Mutating a minibinder against a conserved domain protein from Pseudomonadota

The target is a conserved domain protein from Pseudomonadota, or possibly one domain of it: MNGKQKEFLAKSGINLTDGLIYFSENERLYEKYLFRFLEEPTFPELFKAIEEDRREDARRAAHSLKGITATLGFTSLNTPVKAQEFDFKNGRWEEGNQYTDELKKEYARIISVLRAAKALEN

The starting minibinder is: MSLEEVFKELEKLAQEDGDDQISSPDSPAAQFLRRLLKNAKTEKERKAAEKAFDLYFKLLRSNN

Here is the predicted structure of the unmutated complex.
């Protein structure tokens, strides 16, 4: 990952410091999983499960995303998805759903950021 | 440590991690991954660490 990509990602709100902790500062490995997130199906699965009122599927997806977003340093996704998962696992469906619009907007933004950063490769 | 031993240990630690620990770089599973990567000195060891991260993300998707 080159310096332009790192600067752009950091300015765009990706917590590179937190993400790199999990990877023991191995930038090459972190970059691999960071950009693999473009193919991560679990946020679309979360949103579909919510739309279809599939509550246990939504809870499971939110739980998985809590781990995935923490590992990659997506703090702006991790904070609301952690809160949503907590509400869902405690049977508070309506409360957990107050985070859904924020999550949709932030997910779309993060995907756009990752695509733009990948275009800076080389 | 062999690749088979790495996978068995990671699966054990990830299953033993509590729900709240899975989101922490200090969880037993995360600490194992971090040490594995930090201590990798050979190409074989680096590749084993990379495969362990592949498994870790798979476990994040399935351990719920």
């Amino acid at each position: 990952m080159n310096g332009k990509q790192k600067e752009f990602l950091a300015k765009s709100g990706i917590n590179l410091t937190d993400g790199l902790i999990y990877f023991s500062e191995n930038e090459r490995l972190y970059e691999k999983y960071l950009f693999r997130f473009l193919e991560e199906p679990t946020f679309p699965e979360l949103f579909k499960a919510i739309e279809e009122d599939r509550r246990e599927d939504a809870r499971r997806a939110a739980h998985s995303l809590k781990g995935i977003t923490a590992t990659l340093g997506f703090t702006s996704l991790n904070t609301p998805v952690k809160a949503q998962e907590f509400d869902f696992k405690n049977g508070r469906w309506e409360e957990g759903n107050q985070y859904t619009d924020e999550l949709k907007k932030e997910y779309a933004r993060i995907i756009s950021v990752l695509r733009a950063a990948k275009a800076l490769e080389n | 440590m062999s690749l088979e031993e790495v996978f068995k240990e990671l699966e054990k630690l990830a299953q033993e991690d509590g729900d709240d620990q899975i989101s922490s770089p200090d969880s037993p599973a995360a600490q194992f991954l971090r040490r594995l990567l930090k201590n990798a000195k050979t190409e074989k060891e680096r590749k084993a660490a990379e495969k362990a991260f592949d498994l870790y993300f798979k476990l994040l998707r399935s351990n719920n």

All structures and binding outcomes here are computational estimates, and none has been measured.

The first step, P25I, is predicted to reduce affinity. In a binder loop, P25 rests against target I21 and Y22. Isoleucine keeps both contacts and adds a backbone hydrogen bond to Y22, but binder R34 loses its hydrogen bonds to target I21 and S24, which may outweigh the gain. The starting design remains the parent, the best design so far, on which each step is made.

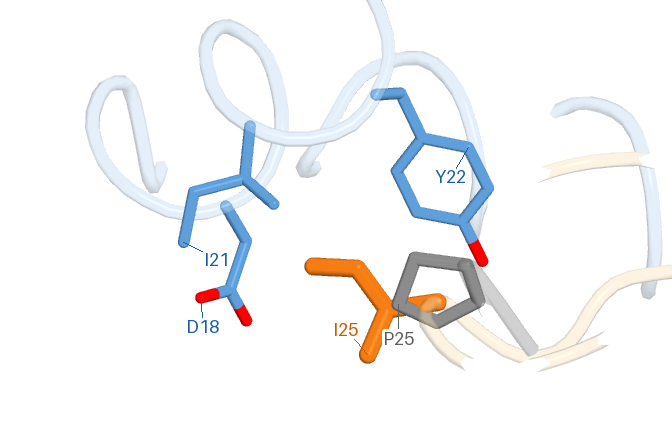
P25I near target I21 and Y22, with the old side chain gray, the new one orange and target residues blue. Dashes in these pictures mark polar contacts in a single prediction; the text follows the consensus of the predictions, so the two can differ.

Consider L60A with N64V: predicted affinity falls far below the parent's. L60, in the binder's third helix, lies against target G67 and I68, while the terminal N64 hydrogen-bonds to target R59, R60 and S64. The variant cannot be docked reliably. Lost nonpolar bulk, a lost polar side chain or both could be responsible.

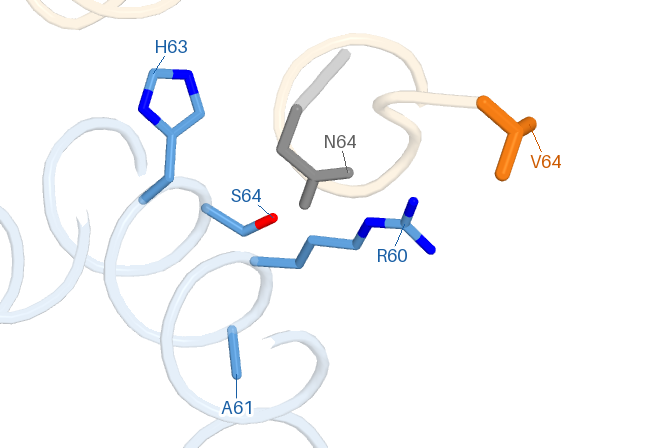
N64V laid onto the parent's pose, near target R60, H63 and S64.

What F57W does is sharply weaken predicted binding. From the third helix, F57 fits against target F23, Y33, T71 and L72, a largely nonpolar patch. Tryptophan reaches target I68 but gives up F23, and binder A30 loses touch with target Y22. The larger ring probably seats poorly.

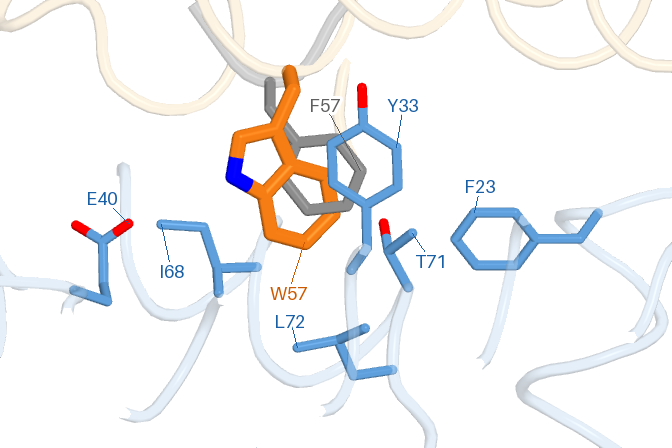
F57W among target F23, Y33, I68, T71 and L72.

The computed effect of R61V is strongly unfavorable for binding. This third-helix arginine forms a salt bridge with target E40. Valine retains the backbone hydrogen bond to target S64 but has neither the reach nor the charge for the bridge, a likely source of the loss.

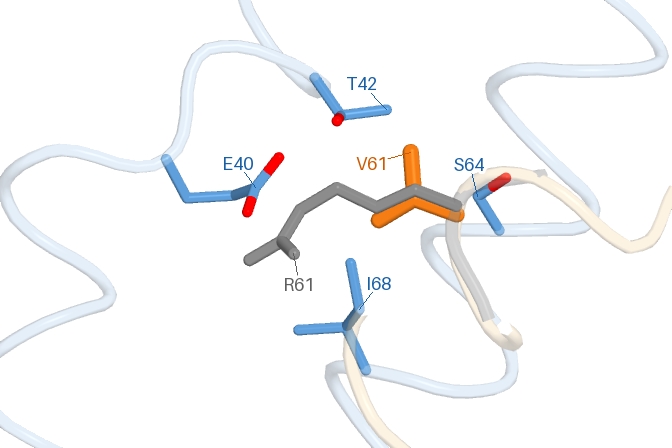
R61V beside target E40 and S64.

The model suggests that F57M leaves affinity far lower than before. Methionine touches target Y33 and I68, abandoning F23, T71 and L72. Nonpolar character alone seems insufficient here, since a flexible chain covers less of the patch than the flat phenyl ring.

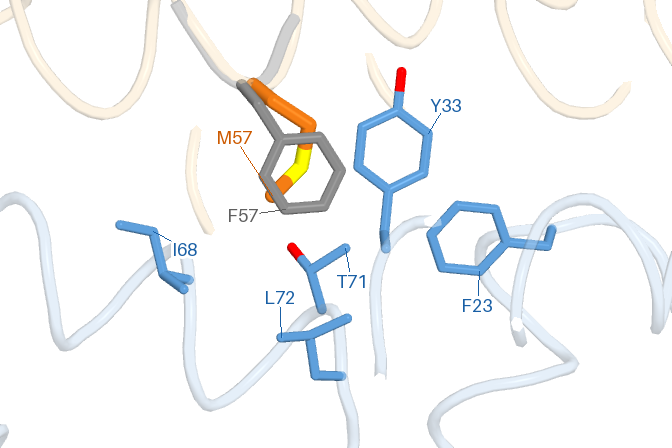
F57M with target F23, Y33, I68, T71 and L72.

The prediction for L37V reads as a gain in affinity. In the binder's second helix, valine keeps leucine's contacts with target S24, N26 and L29 and drops the one with F23. A compact side chain may sit more comfortably, though no new contact explains the gain. This variant becomes the parent.

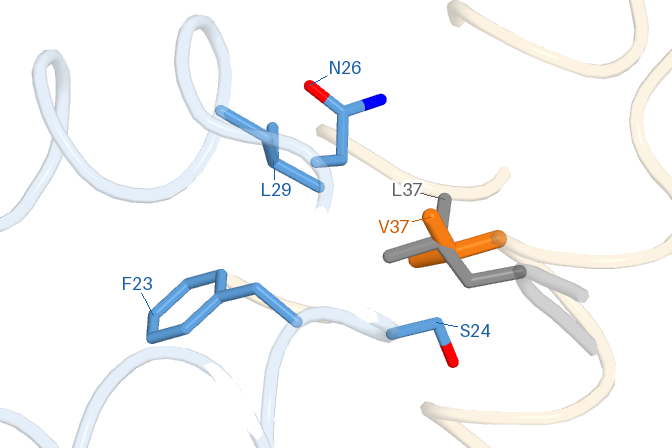
L37V facing target F23, S24, N26 and L29.

Together, F57L and L60Y are predicted to reduce affinity greatly. In the parent, these third-helix neighbors cover adjoining surface and share target I68. One loses its ring while the other acquires a bulky one opposite target G67. No trustworthy binding arrangement emerges, and the two effects cannot be separated.

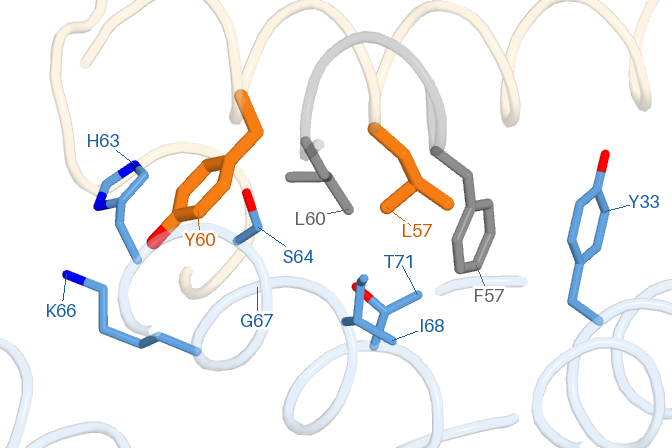
F57L and L60Y near target Y33, G67, I68 and T71.

Consider R61K: predicted affinity is neither clearly raised nor lowered. Lysine preserves the salt bridge to target E40 and adds packing against target S64 and I68. Set beside the valine result, this suggests that a long, positive side chain is what matters. The parent keeps R61.

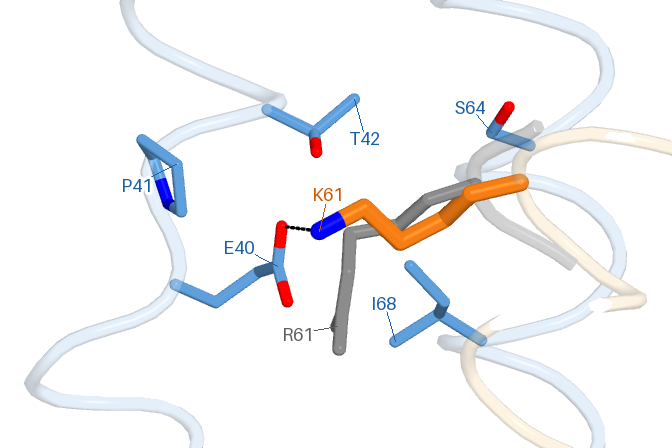
R61K beside target E40, S64 and I68.

What S24N and A30V do together is boost predicted binding. Binder loop position 24 only grazes target Y22 before and after, while position 30, in the second helix, stays packed against it. Valine may cover the tyrosine better, and binder S23 gains contact with target G67, but neither mutation can be credited alone. Both enter the parent.

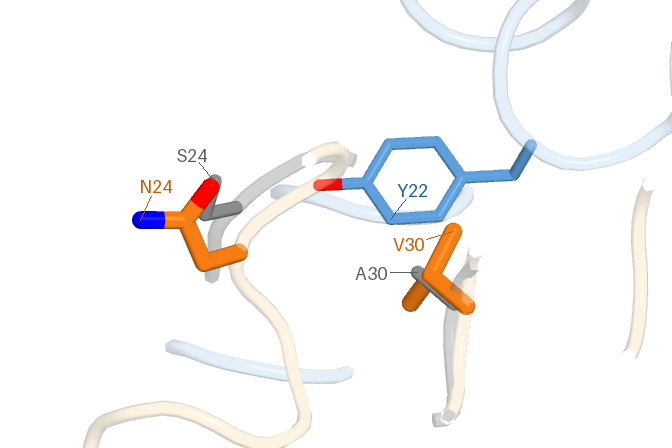
S24N and A30V around target Y22.

The computed effect of N24K with N64Q is roughly neutral for binding. Lysine, like asparagine, scarcely reaches target Y22. Glutamine keeps contact with target R59 and R60 but loses H63 and the hydrogen bonds to R60 and S64, so those terminal interactions may contribute little. Neither mutation is kept.

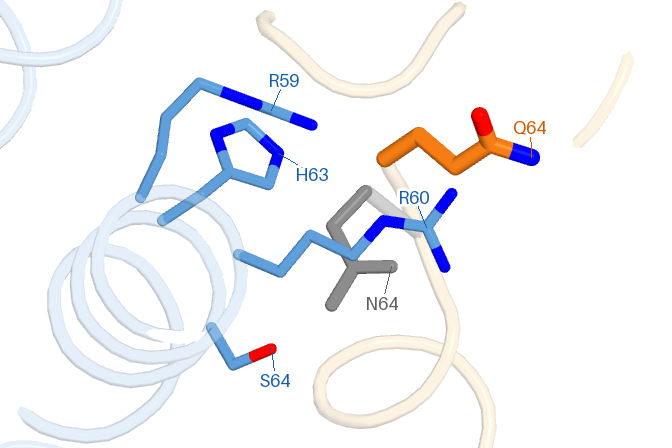
N64Q near target R59, R60, H63 and S64.

The model suggests that P25D with L60V leaves affinity much lower, and it finds no dependable placement for the binder. Aspartate brings charge to where proline lay against target Y22, and valine shortens the side chain that reached target G67 and I68. Either could spoil nonpolar packing.

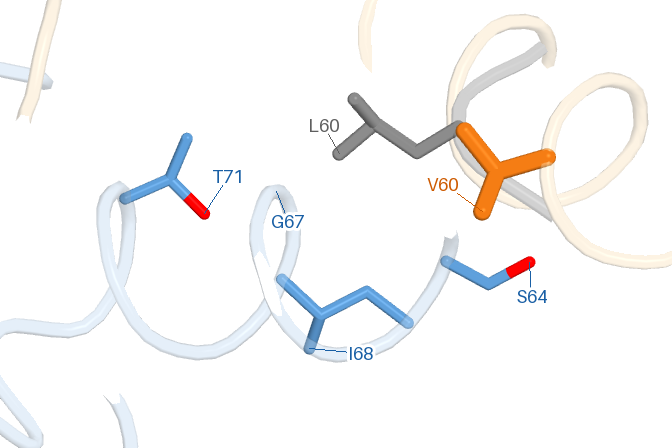
L60V opposite target S64, G67 and I68.

The prediction for V37F reads as a large loss in affinity. Valine touches target S24, N26 and L29, whereas phenylalanine retains only L29. With valine ahead of leucine and phenylalanine far behind valine, the space beside this target loop appears to suit a small side chain.

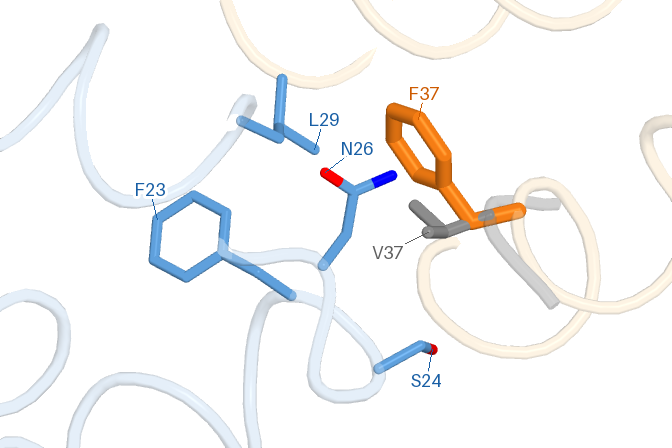
V37F facing target S24, N26 and L29.

R34Q with F53W is predicted to be about neutral for affinity. In the second helix, glutamine keeps arginine's hydrogen bonds to target I21 and S24 but loses its packing against I21 and Y22. In the third, tryptophan adds target Y22 and T71 to phenylalanine's contacts with F23, L29 and Y33. The changes may offset each other, and the parent stands.

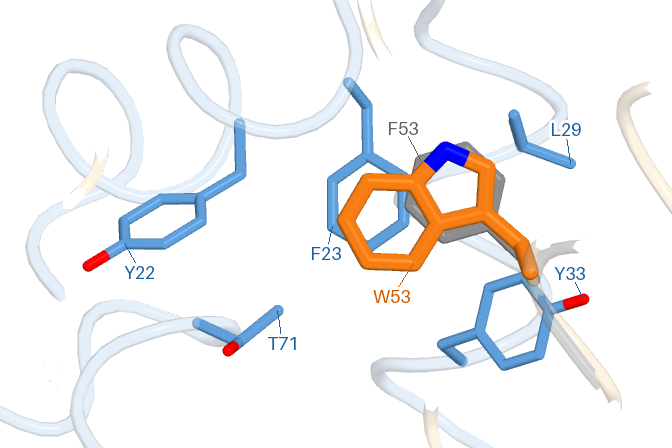
F53W among target Y22, F23, L29, Y33 and T71.

Consider D19H with F53E: predicted affinity drops steeply. In the binder loop, histidine loses aspartate's hold on target H63. Glutamate forms salt bridges with target R28 and K32 but leaves F23, and the binder shifts position. The new charge pairs apparently cannot repay what the two mutations remove.

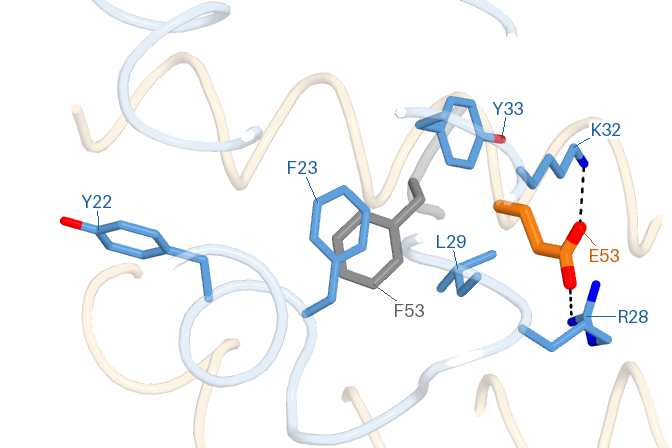
F53E near target F23, R28, L29, K32 and Y33.

What F53H and F57Y do is weaken predicted binding severely. Histidine still touches target F23, L29 and Y33, while tyrosine hydrogen-bonds to target T71 and loses L72. Binder Y56 gives up its own bond to T71. Placing polar atoms against this mostly nonpolar surface may be costly, though each ring's share is unknown.

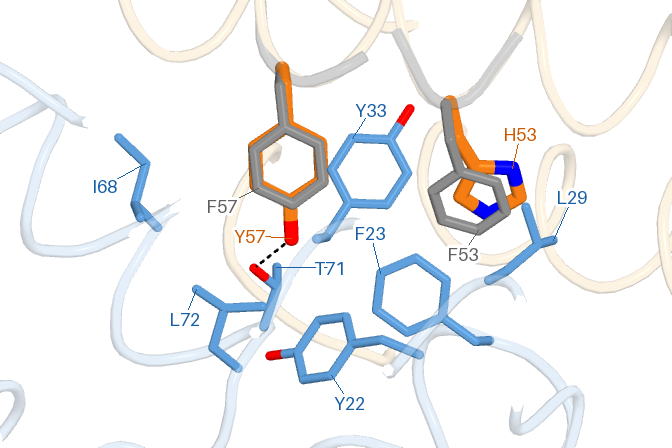
F53H and F57Y with target F23, L29, Y33, T71 and L72.

The computed effect of F53L is unfavorable for binding. Leucine meets the same target residues, F23, L29 and Y33, but binder D54 loses a backbone hydrogen bond to Y33 and binder F57 slips off target I68. An aromatic ring probably fills this site better and supports its neighbors.

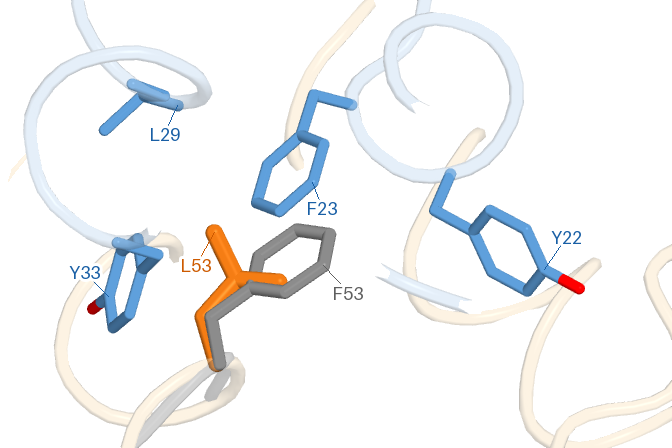
F53L against target F23, L29 and Y33.

The model suggests that F53Q with D54N leaves affinity far below the parent's. Glutamine hydrogen-bonds to the backbone of target F23 but packs only against L29. Next door, asparagine keeps a hydrogen bond to target Y33 and forfeits the salt bridge to target R36. Losing the ring, the charge or both could explain the fall.

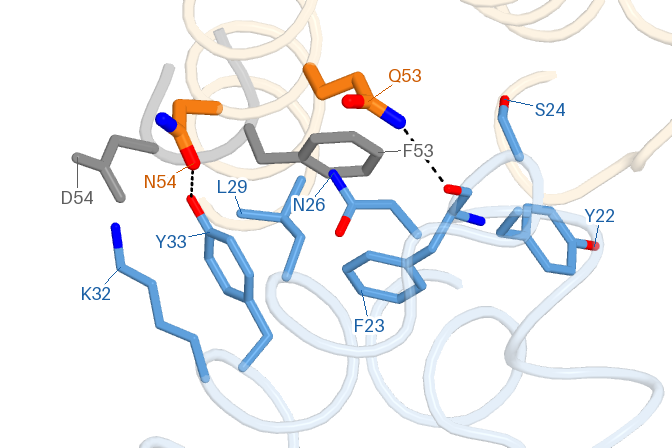
F53Q and D54N near target F23, L29 and Y33.

The prediction for D19P with N63M reads as a gain in affinity. Both sit in binder loops beside target H63. Proline keeps the backbone hydrogen bond to it but loses aspartate's packing, and methionine makes a backbone bond where asparagine hardly touched. Binder D20 also gains a hydrogen bond to H63, so the pair may position the loops better. Both mutations are kept.

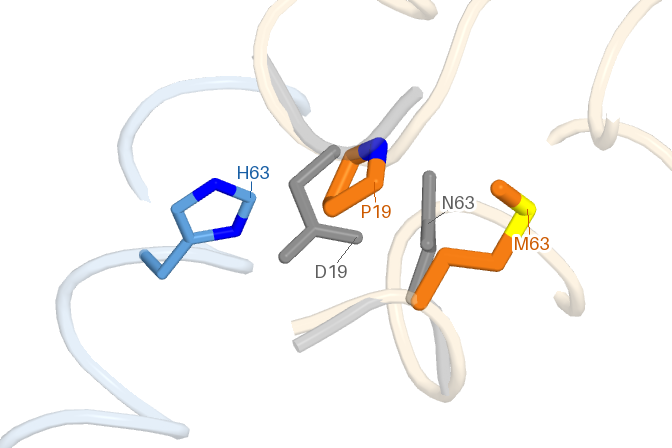
D19P and N63M around target H63.

The best design overall carries D19P, S24N, A30V, L37V and N63M. It is predicted to bind far better than the starting design, with a confidently modelled interface.

Its sequence is: MSLEEVFKELEKLAQEDGPDQISNPDSPAVQFLRRLVKNAKTEKERKAAEKAFDLYFKLLRSMN

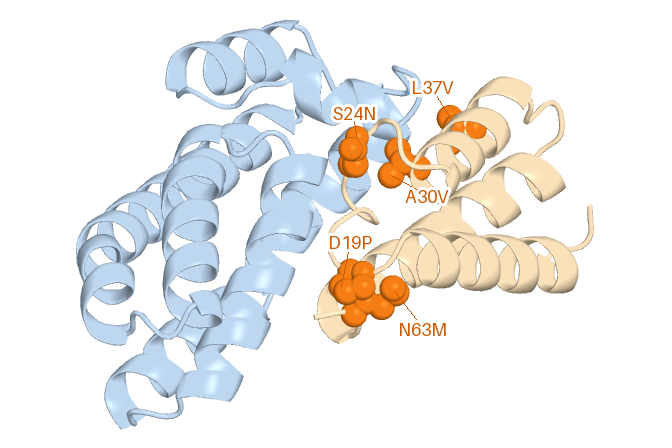
The final complex, with the target pale blue, the binder pale orange and the side chains changed from the start as orange spheres.

The predictions favor a binder whose third helix lays aromatic rings on the target surface formed by F23, L29, Y33, I68, T71 and L72. Binder position 57 prefers phenylalanine over both tryptophan and methionine. Position 53 prefers phenylalanine to leucine and tolerates tryptophan, at least alongside R34Q. Every variant with histidine, glutamine or glutamate there fares badly, although each carries a second mutation. Position 61 calls for arginine or lysine to meet target E40. Binder L60, against target G67 and I68, and binder D54, paired with target R36, seem worth preserving, though the evidence comes only from double mutations.

Around this core, the predictions favor compact valine at binder position 37, where phenylalanine should be avoided, and proline over isoleucine at 25. They also favor two pairs, binder V30 with N24 near target Y22 and binder P19 with M63 near target H63. Against this target, the computed gains come from adjusting the edges, while new hydrogen bonds or salt bridges do not rescue designs that disrupt the central packing.